Mutations in a minibinder against an Rrf2 family protein

The surface that the binder covers on its target, an Rrf2 family protein, is largely helical, with nonpolar side chains interspersed among polar ones such as glutamine and serine. The binder is a 65-residue minibinder that meets it mainly through helices 1 and 3. All structures and changes in binding described here are computed predictions, not laboratory measurements.

Target sequence: MGISSRFTVGVHMLTLLAIDRNSRCTSEWIAGSVNTNPVVIRRITGMLKRAGLVDVQAGKGGTTLARDLEEITLLDVYKAVEVVEEGHLFSFHENPNIECPVGANIQSVLEIVLIQSQEAMENVLANVTVQQLVTNLKSKIKE

Starting binder sequence: SVERIAERLLRIAETLQQAYPDDEPFRRAIDALREALRQGASDEELERLAQIALREIRRLAAASQ

Computed backbone of the complex, before any changes:
Amino acid sequence: MGISSRFTVGVHMLTLLAIDRNSRCTSEWIAGSVNTNPVVIRRITGMLKRAGLVDVQAGKGGTTLARDLEEITLLDVYKAVEVVEEGHLFSFHENPNIECPVGANIQSVLEIVLIQSQEAMENVLANVTVQQLVTNLKSKIKE
Amino acid sequence: SVERIAERLLRIAETLQQAYPDDEPFRRAIDALREALRQGASDEELERLAQIALREIRRLAAASQ
């Protein structure tokens, strides 16, 4: 995923589709706006389609939003495009009450920090909609 | 390993940064953790920076309520 994460690209794509609802956005057009190549755009579009966030027209029809912007959260986008290594986090749940001596376990402390950080991040993303981002972008563009 | 966990924490923080691109203290925390990982910092330094990053993530999460 080069410099930009799949999440960043996915969010940017949905905001572009929301702003330019009157035209069918091709992978080449989106790639230019997001500053990445069309192959990456097509892959992420497939992930968003599988999650029910966009529709893809056969042939040269392009990509359109499948749901209202007020119904799409940043968490929806994150879950659609992010590959989470479930085994690592769920492995900690098999031994969640680690009451080990302090000196043994910088790794154990960081595992807890990681779990808490993931939960906090997901809670934030669940409360931000694509509509809110579009509204903020329009106020900054002043066009 | 500690380094791998810190790398995963960095990715979580970078994801959240997309929602708060202009928060300066958060940006500084992310930059410090990223630089420490690039330089091969000690486990203790990575833990210190990870705790700072978590503090900033929690601050932003509380503000979003």

Each trial mutates the incumbent, meaning the best binder so far, and is compared with it. Residues belong to the binder unless identified as the target's.

(1) In p.Gln18Phe/p.Glu47Leu, the original glutamine lies against target Phe7 and Thr8, hydrogen-bonding to the latter, and the glutamate rests on target Ile106 and Val109. For this pair, the predicted binding verdict is favorable, and it becomes the incumbent. Phe18 gives up the hydrogen bond but additionally reaches target Val11 and Leu133, while Leu47 adds target Leu110. Both plausibly suit these nonpolar patches better than polar side chains do, though their contributions cannot be separated.

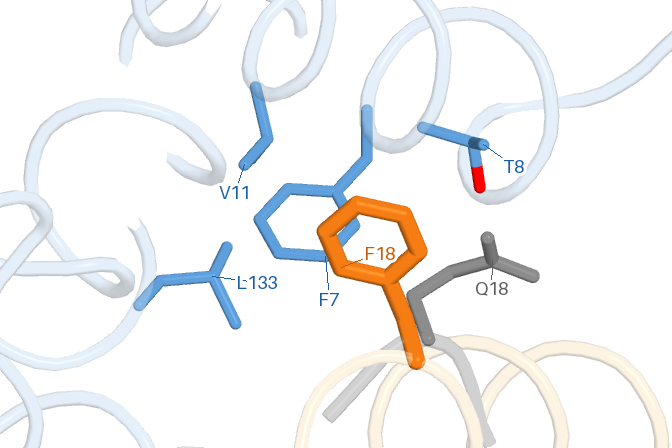
The p.Gln18Phe site, with the old side chain gray, the new one orange, and target Phe7, Thr8, Val11 and Leu133 blue. The close-ups each come from a single predicted structure, whose polar contacts are dashed; only those that persist from model to model count as bonds in the text.

(2) The mutations p.Asp43Arg/p.Ser64Ile replace an aspartate touching target Ile106 and a serine grazing target Val124 and Asn127. In terms of predicted binding, this is neither a gain nor a loss, and the incumbent stays. Arg43 keeps the same partner and Ile64 sits more snugly, but Leu9 loses target Val113, possibly offsetting that benefit.

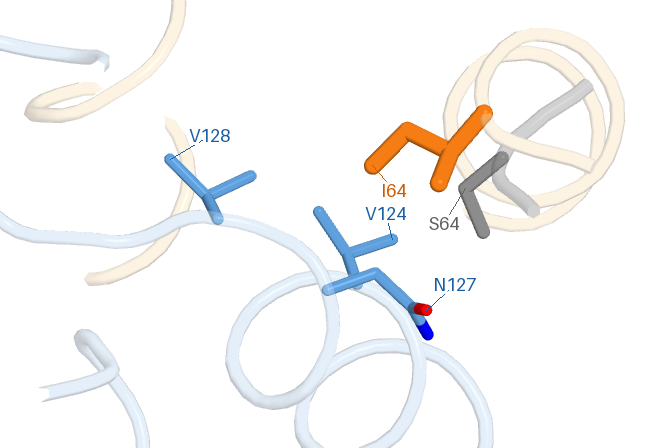
The p.Ser64Ile site beside target Val124, Asn127 and Val128.

(3) With p.Val2Pro/p.Ala50Arg, the binder loses a valine seated against target Ile106, Gln107 and Leu110 and an alanine just reaching target Leu110 and Val113. Should these mutations be made, recognition of the target is expected to deteriorate sharply, so they are dropped. The variant cannot be placed reliably on the target. Proline may disturb the start of helix 1, or arginine may be too large and charged for its nonpolar surroundings.

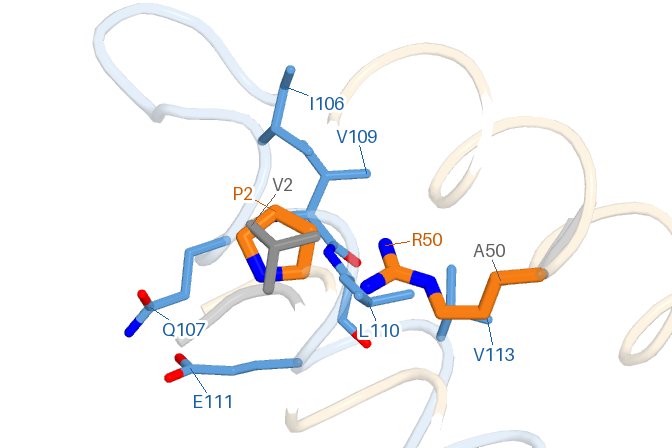
The p.Val2Pro/p.Ala50Arg variant laid onto the earlier pose, near target Ile106, Gln107, Leu110 and Val113.

(4) The binder is changed by p.Leu9Ile/p.Gln65Leu, where the leucine meets target Val113, Leu114 and Ser117 and the glutamine brushes target Asn127. No net effect on modelled binding follows, and the incumbent stands. Ile9 trades target Ser117 for Leu110, apparently an even exchange, and Leu65 finds no lasting partner.

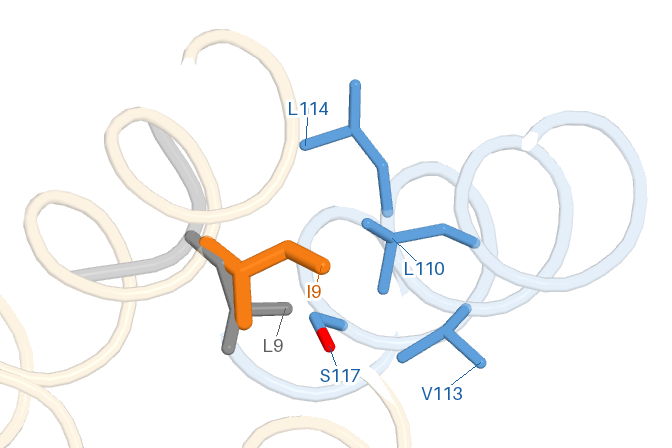
The p.Leu9Ile site with target Leu110, Val113, Leu114 and Ser117.

(5) In p.Thr15Phe/p.Glu44Phe, the threonine contacts target Phe7 and Tyr78, and the glutamate target Ile106. The computed binding verdict is neutral, and neither mutation is kept. Phe15 extends to target Ile3, Ser4, Glu82 and Met121, but Phe44 only skims its partner and Leu9 loses target Val113 and Leu114. Gains at one site may be cancelled by looser packing elsewhere.

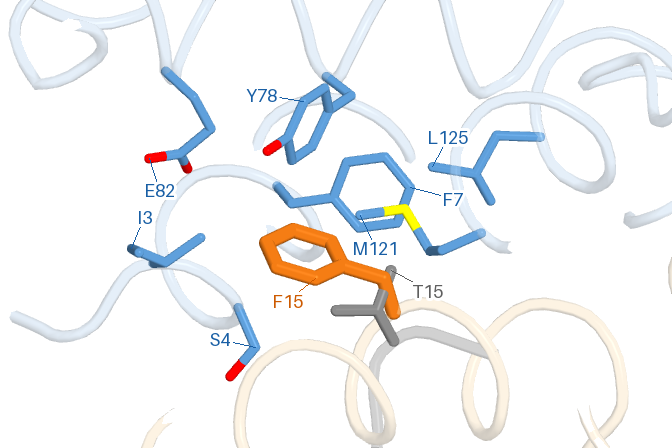
The p.Thr15Phe site among target Ile3, Phe7, Tyr78, Glu82 and Met121.

(6) The set p.Arg11Asp/p.Ala61Ser/p.Ser64Ala alters marginal contacts: Arg11 with target Gly2 and Ile3, Ala61 with target Ala120, Asn123 and Val124, and Ser64 with target Val124 and Asn127. In predicted binding, it is an improvement over the incumbent and replaces it. Asp11 hydrogen-bonds to the side chain and backbone of target Ser4, Ser61 settles against target Ala120, and Ala64 stays peripheral. A short carboxylate suits the exposed hydrogen-bond donors near the start of a helix, which may explain the gain, although no mutation is tested alone.

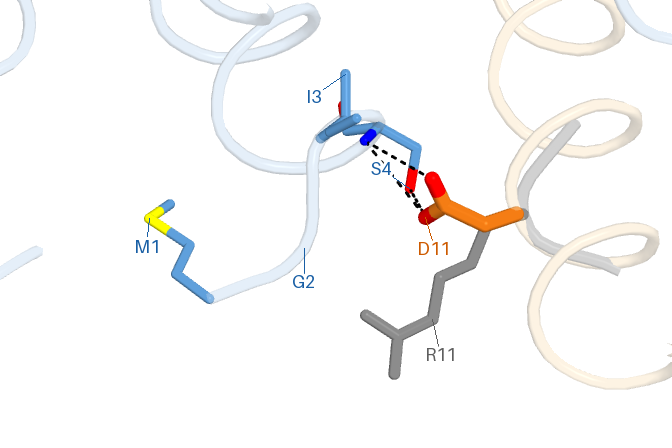
The p.Arg11Asp site beside target Met1, Gly2, Ile3 and Ser4.

(7) In p.Arg4Val/p.Leu60Tyr, the arginine has no consistent target partner and the leucine grazes target Val124. With these substitutions, recognition is predicted to deteriorate, and the incumbent remains. Neither new residue holds a target contact, and the binder adopts a different pose. Direct contacts do not explain the loss.

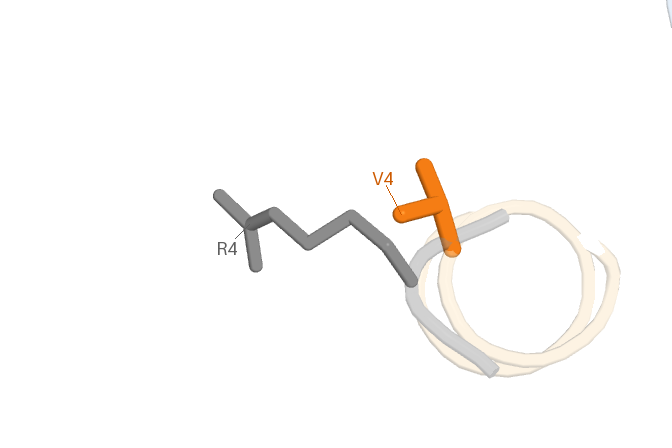
The p.Arg4Val site, with the old binder laid onto the new pose and no target residue near enough to draw.

(8) The binder receives p.Ala50Gly/p.Arg58Gln, replacing an alanine at the edge of target Leu110 and Val113 and an arginine hydrogen-bonded to target Gln116. What follows for computed binding is no net effect, so the pair is set aside. Gly50 remains marginal and Gln58 loses the bond. New contacts may compensate, including Leu9 with target Val113 and an Asp11 hydrogen bond to the backbone of target Ile3.

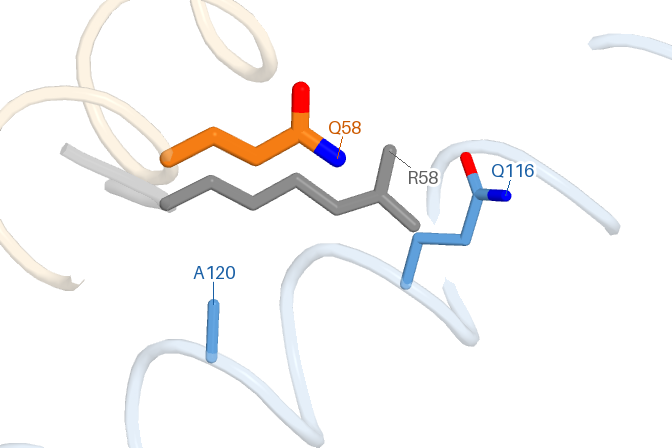
The p.Arg58Gln site with target Gln116 and Ala120.

(9) The pair p.Ser1Asn/p.Ala64Lys affects both ends of the binder, where the serine lightly touches target Gln107 and the alanine target Val124 and Asn127. The predicted binding verdict is unfavorable, and the pair is discarded. The backbone of Asn1 bonds to target Gln107, while Lys64 has no stable partner. Glu14 gains a hydrogen bond to target Ser4, but Asp11 loses its bond to that residue's backbone and Arg58 packs less closely, which may contribute.

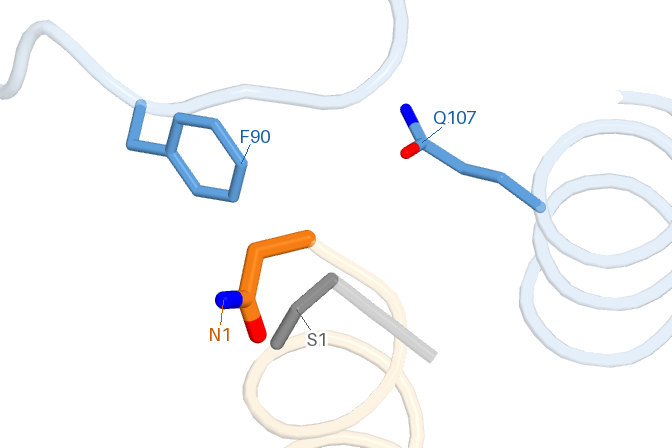
The p.Ser1Asn site near target Phe90 and Gln107.

(10) In p.Val2Asn/p.Leu9Met, the valine rests on target Ile106, Gln107 and Leu110, and the leucine now only skims target Val113, Leu114 and Ser117. In terms of modelled binding, the variant is level with the incumbent, which stays. Asn2 loses target Ile106, whereas the longer Met9 closes in on its neighbors, perhaps balancing the loss.

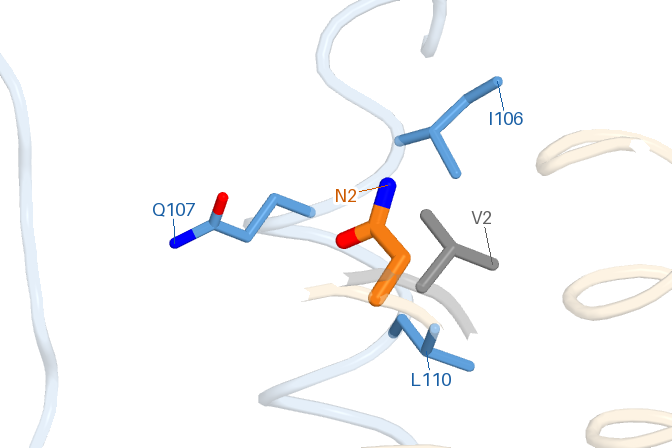
The p.Val2Asn site with target Ile106, Gln107 and Leu110.

(11) The set p.Glu44Asn/p.Leu47Asn/p.Leu54Ile runs along helix 3, where Glu44 meets target Ile106, Leu47 covers target Ile106, Val109 and Leu110, and Leu54 spans target Val113, Gln116 and Ser117. Should all three be made, recognition is expected to deteriorate, so none is kept. Asn44 scarcely reaches the target, Asn47 retains only target Ile106, and Ile54 only target Val113. Reduced nonpolar coverage of this target helix is a likely cause.

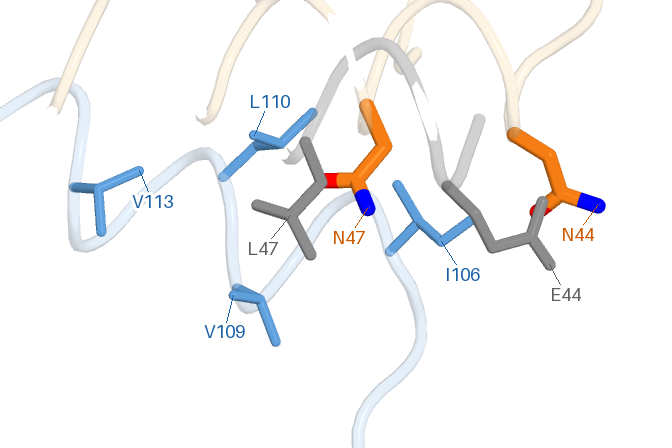
The p.Glu44Asn/p.Leu47Asn sites facing target Ile106, Val109, Leu110 and Val113.

(12) The binder is changed by p.Ala19Val/p.Ile30Val, where the alanine just reaches target Leu74 and Leu133 and the isoleucine, in helix 2, has no regular target contact. Enhancement of predicted binding follows, and the variant becomes the incumbent. Val19 lies against target Leu74, plausibly filling space that alanine leaves open. Elsewhere, Asp11 gains target Ile3, Thr15 gains target Met121, and Ser61 bonds to the backbone of target Ala120. Val30 stays off the interface but could act indirectly.

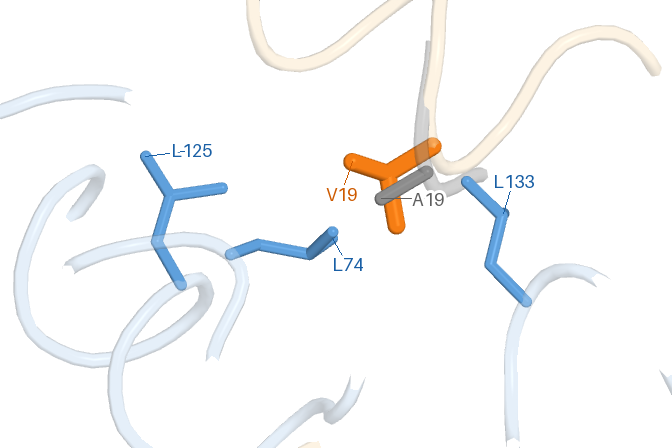
The p.Ala19Val site beside target Leu74, Leu125 and Leu133.

(13) In p.Glu14Asp/p.Glu44Gln/p.Leu47Ile, Glu14 hydrogen-bonds to target Ser4, Glu44 touches target Ile106, and Leu47 covers target Ile106, Val109 and Leu110. The computed binding verdict is neutral, leaving the incumbent in place. The shorter Asp14 loses the bond and Gln44 disengages, but Ile47 preserves the leucine's contacts. This suggests that nonpolar coverage matters more here than either glutamate.

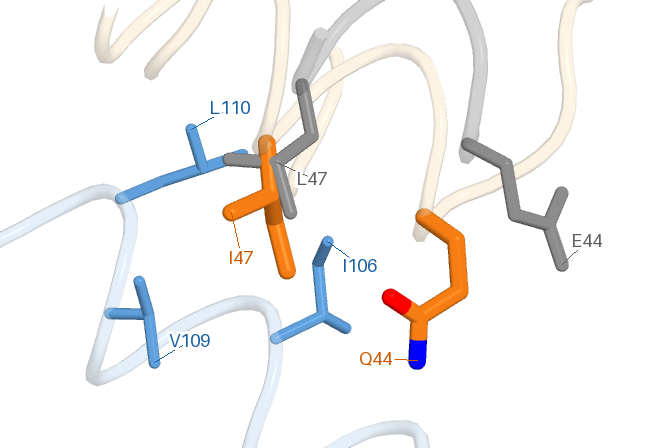
The p.Glu44Gln/p.Leu47Ile sites with target Ile106, Val109 and Leu110.

(14) The pair p.Ala50Gly/p.Arg55Ala trims an alanine bordering target Leu110 and Val113 and an arginine without a persistent target partner. For predicted binding, this is neither a gain nor a loss, and it is not carried forward. Gly50 stays marginal and Ala55 uninvolved, although Val2 loses target Leu110. Neither original side chain appears to contribute much.

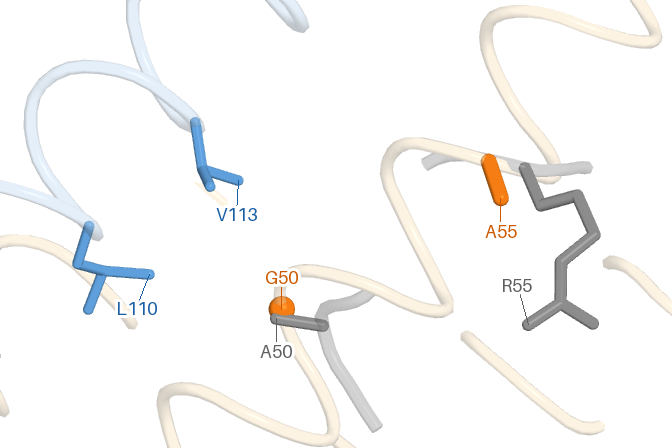
The p.Ala50Gly/p.Arg55Ala sites, shown with target Leu110 and Val113.

(15) In p.Thr15Tyr/p.Tyr20Arg, the threonine sits among target Phe7, Tyr78 and Met121, and the loop tyrosine leans on target Val124. With both mutations, recognition is predicted to deteriorate, and the incumbent holds. Tyr15 adds target Ile3 and a hydrogen bond to target Glu82, but Arg20 leaves target Val124, and Asp11 loses its bond to the backbone of target Ser4. Since Phe15 is tolerated in trial 5, removal of Tyr20 is a plausible cause, though the new hydroxyl could also matter.

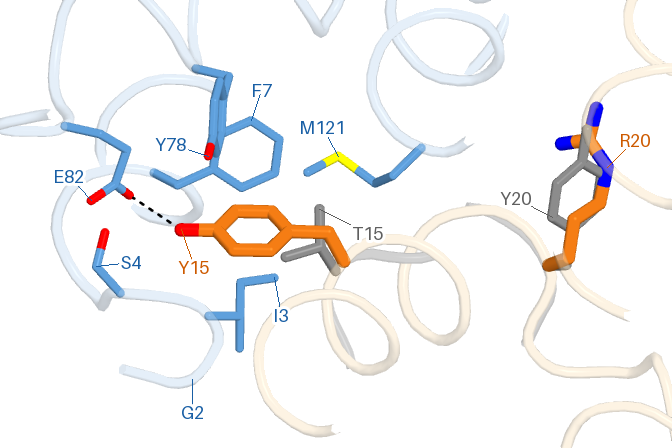
The p.Thr15Tyr/p.Tyr20Arg sites, shown with target Ile3, Phe7, Tyr78, Glu82 and Met121.

(16) The binder receives p.Leu16Met/p.Arg58Trp, replacing a leucine against target Met121 and Val124 and an arginine against target Gln116. What follows for modelled binding is severe impairment, and the pair is rejected. Met16 keeps only target Met121, Trp58 adds a hydrogen bond to target Ser117, and distant Val2 loses target Ile106, Gln107 and Leu110. The bulky indole may shift the binder on the target, but its effect is not isolated.

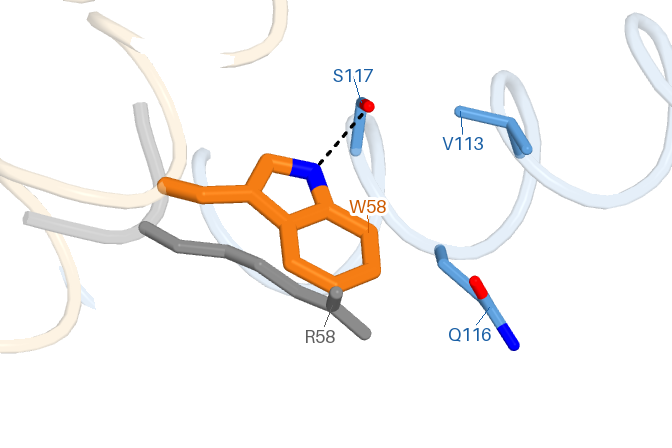
The p.Arg58Trp site beside target Val113, Gln116 and Ser117.

(17) In p.Ala6Val/p.Thr15Ile, the alanine brushes target Leu110 and the threonine contacts target Phe7, Tyr78 and Met121. The predicted binding verdict is neutral, and the incumbent continues. Val6 makes no lasting contact, while Ile15 adds target Ser4 and Leu125. Asp11 loses its hydrogen bonds to target Ser4, possibly cancelling the extra packing.

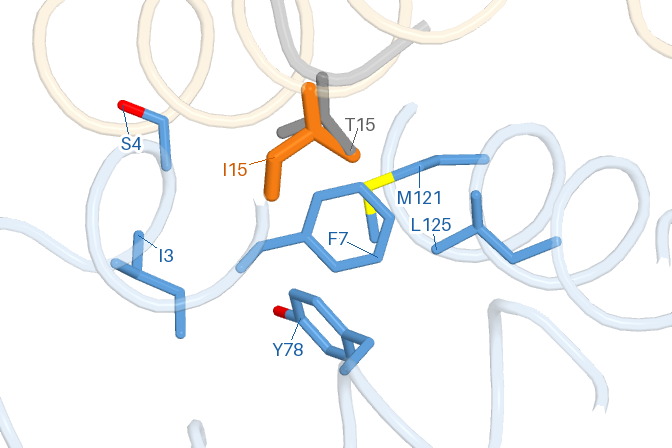
The p.Thr15Ile site among target Ser4, Phe7, Tyr78, Met121 and Leu125.

(18) The pair p.Leu16Val/p.Ala64Trp replaces a leucine touching target Met121 and Val124 and an alanine grazing target Val124 and Asn127. In terms of computed binding, it roughly matches the incumbent, which stays. Val16 loses target Val124, which Val19 picks up, and Trp64 lies against target Asn127 and Val128. The salt bridge from Asp22 to target Lys140 disappears, so gains and losses may balance.

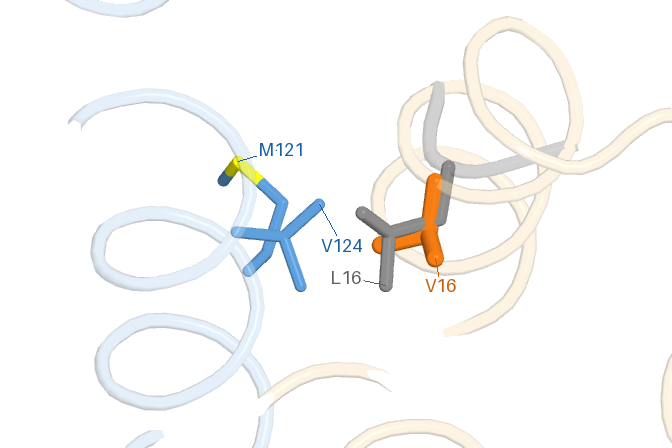
The p.Leu16Val site with target Met121 and Val124.

(19) In p.Leu60Gln/p.Ala64Ile, both original residues lightly touch target Val124, and the alanine also target Asn127. Should these mutations be made, recognition is expected to continue essentially unaltered, and they are not adopted. Gln60 remains peripheral and Ile64 fits more closely, while Ile12 loses target Leu114. As in trials 2 and 18, extra packing at position 64 seems to bring no net benefit.

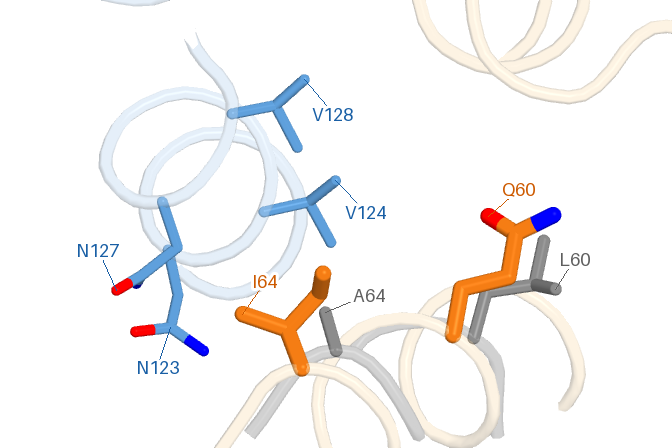
The p.Leu60Gln/p.Ala64Ile sites near target Asn123, Val124, Asn127 and Val128.

The best design is the incumbent from trial 12, which combines trials 1, 6 and 12 as p.Arg11Asp/p.Gln18Phe/p.Ala19Val/p.Ile30Val/p.Glu47Leu/p.Ala61Ser/p.Ser64Ala. Its predicted binding is far better than that of the starting design, and its interface is modelled with confidence.

Final binder sequence: SVERIAERLLDIAETLQFVYPDDEPFRRAVDALREALRQGASDEELLRLAQIALREIRRLSAAAQ

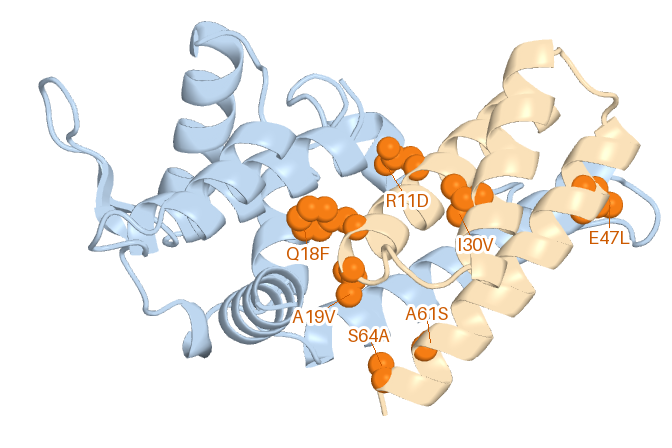
The final complex, with the target pale blue, the binder pale orange and side chains that differ from the start as orange spheres.

The predictions favor aliphatic side chains along the target's helical stretch from Ile106 to Val124, supplied by binder Val2, Ile5, Ile12, Leu16, Leu47 and Leu54, with isoleucine also tolerated at 47. They also favor an aromatic residue at 18 against target Phe7, Val11 and Leu133, a small branched one at 19 against target Leu74, and retention of Tyr20 against target Val124. The preferred polar additions are short: Asp11 for target Ser4, and Ser61 for target Ala120 and Asn123.

Larger side chains at 15 or 64 can add contacts without improving predicted binding. The combinations to avoid most are Pro2 with Arg50 and Met16 with Trp58. Also disfavored are variants that thin the nonpolar packing at 47 and 54, or that pair Tyr15 with Arg20, Asn1 with Lys64, or Val4 with Tyr60. Because every trial combines mutations, each preference at a single position remains an inference.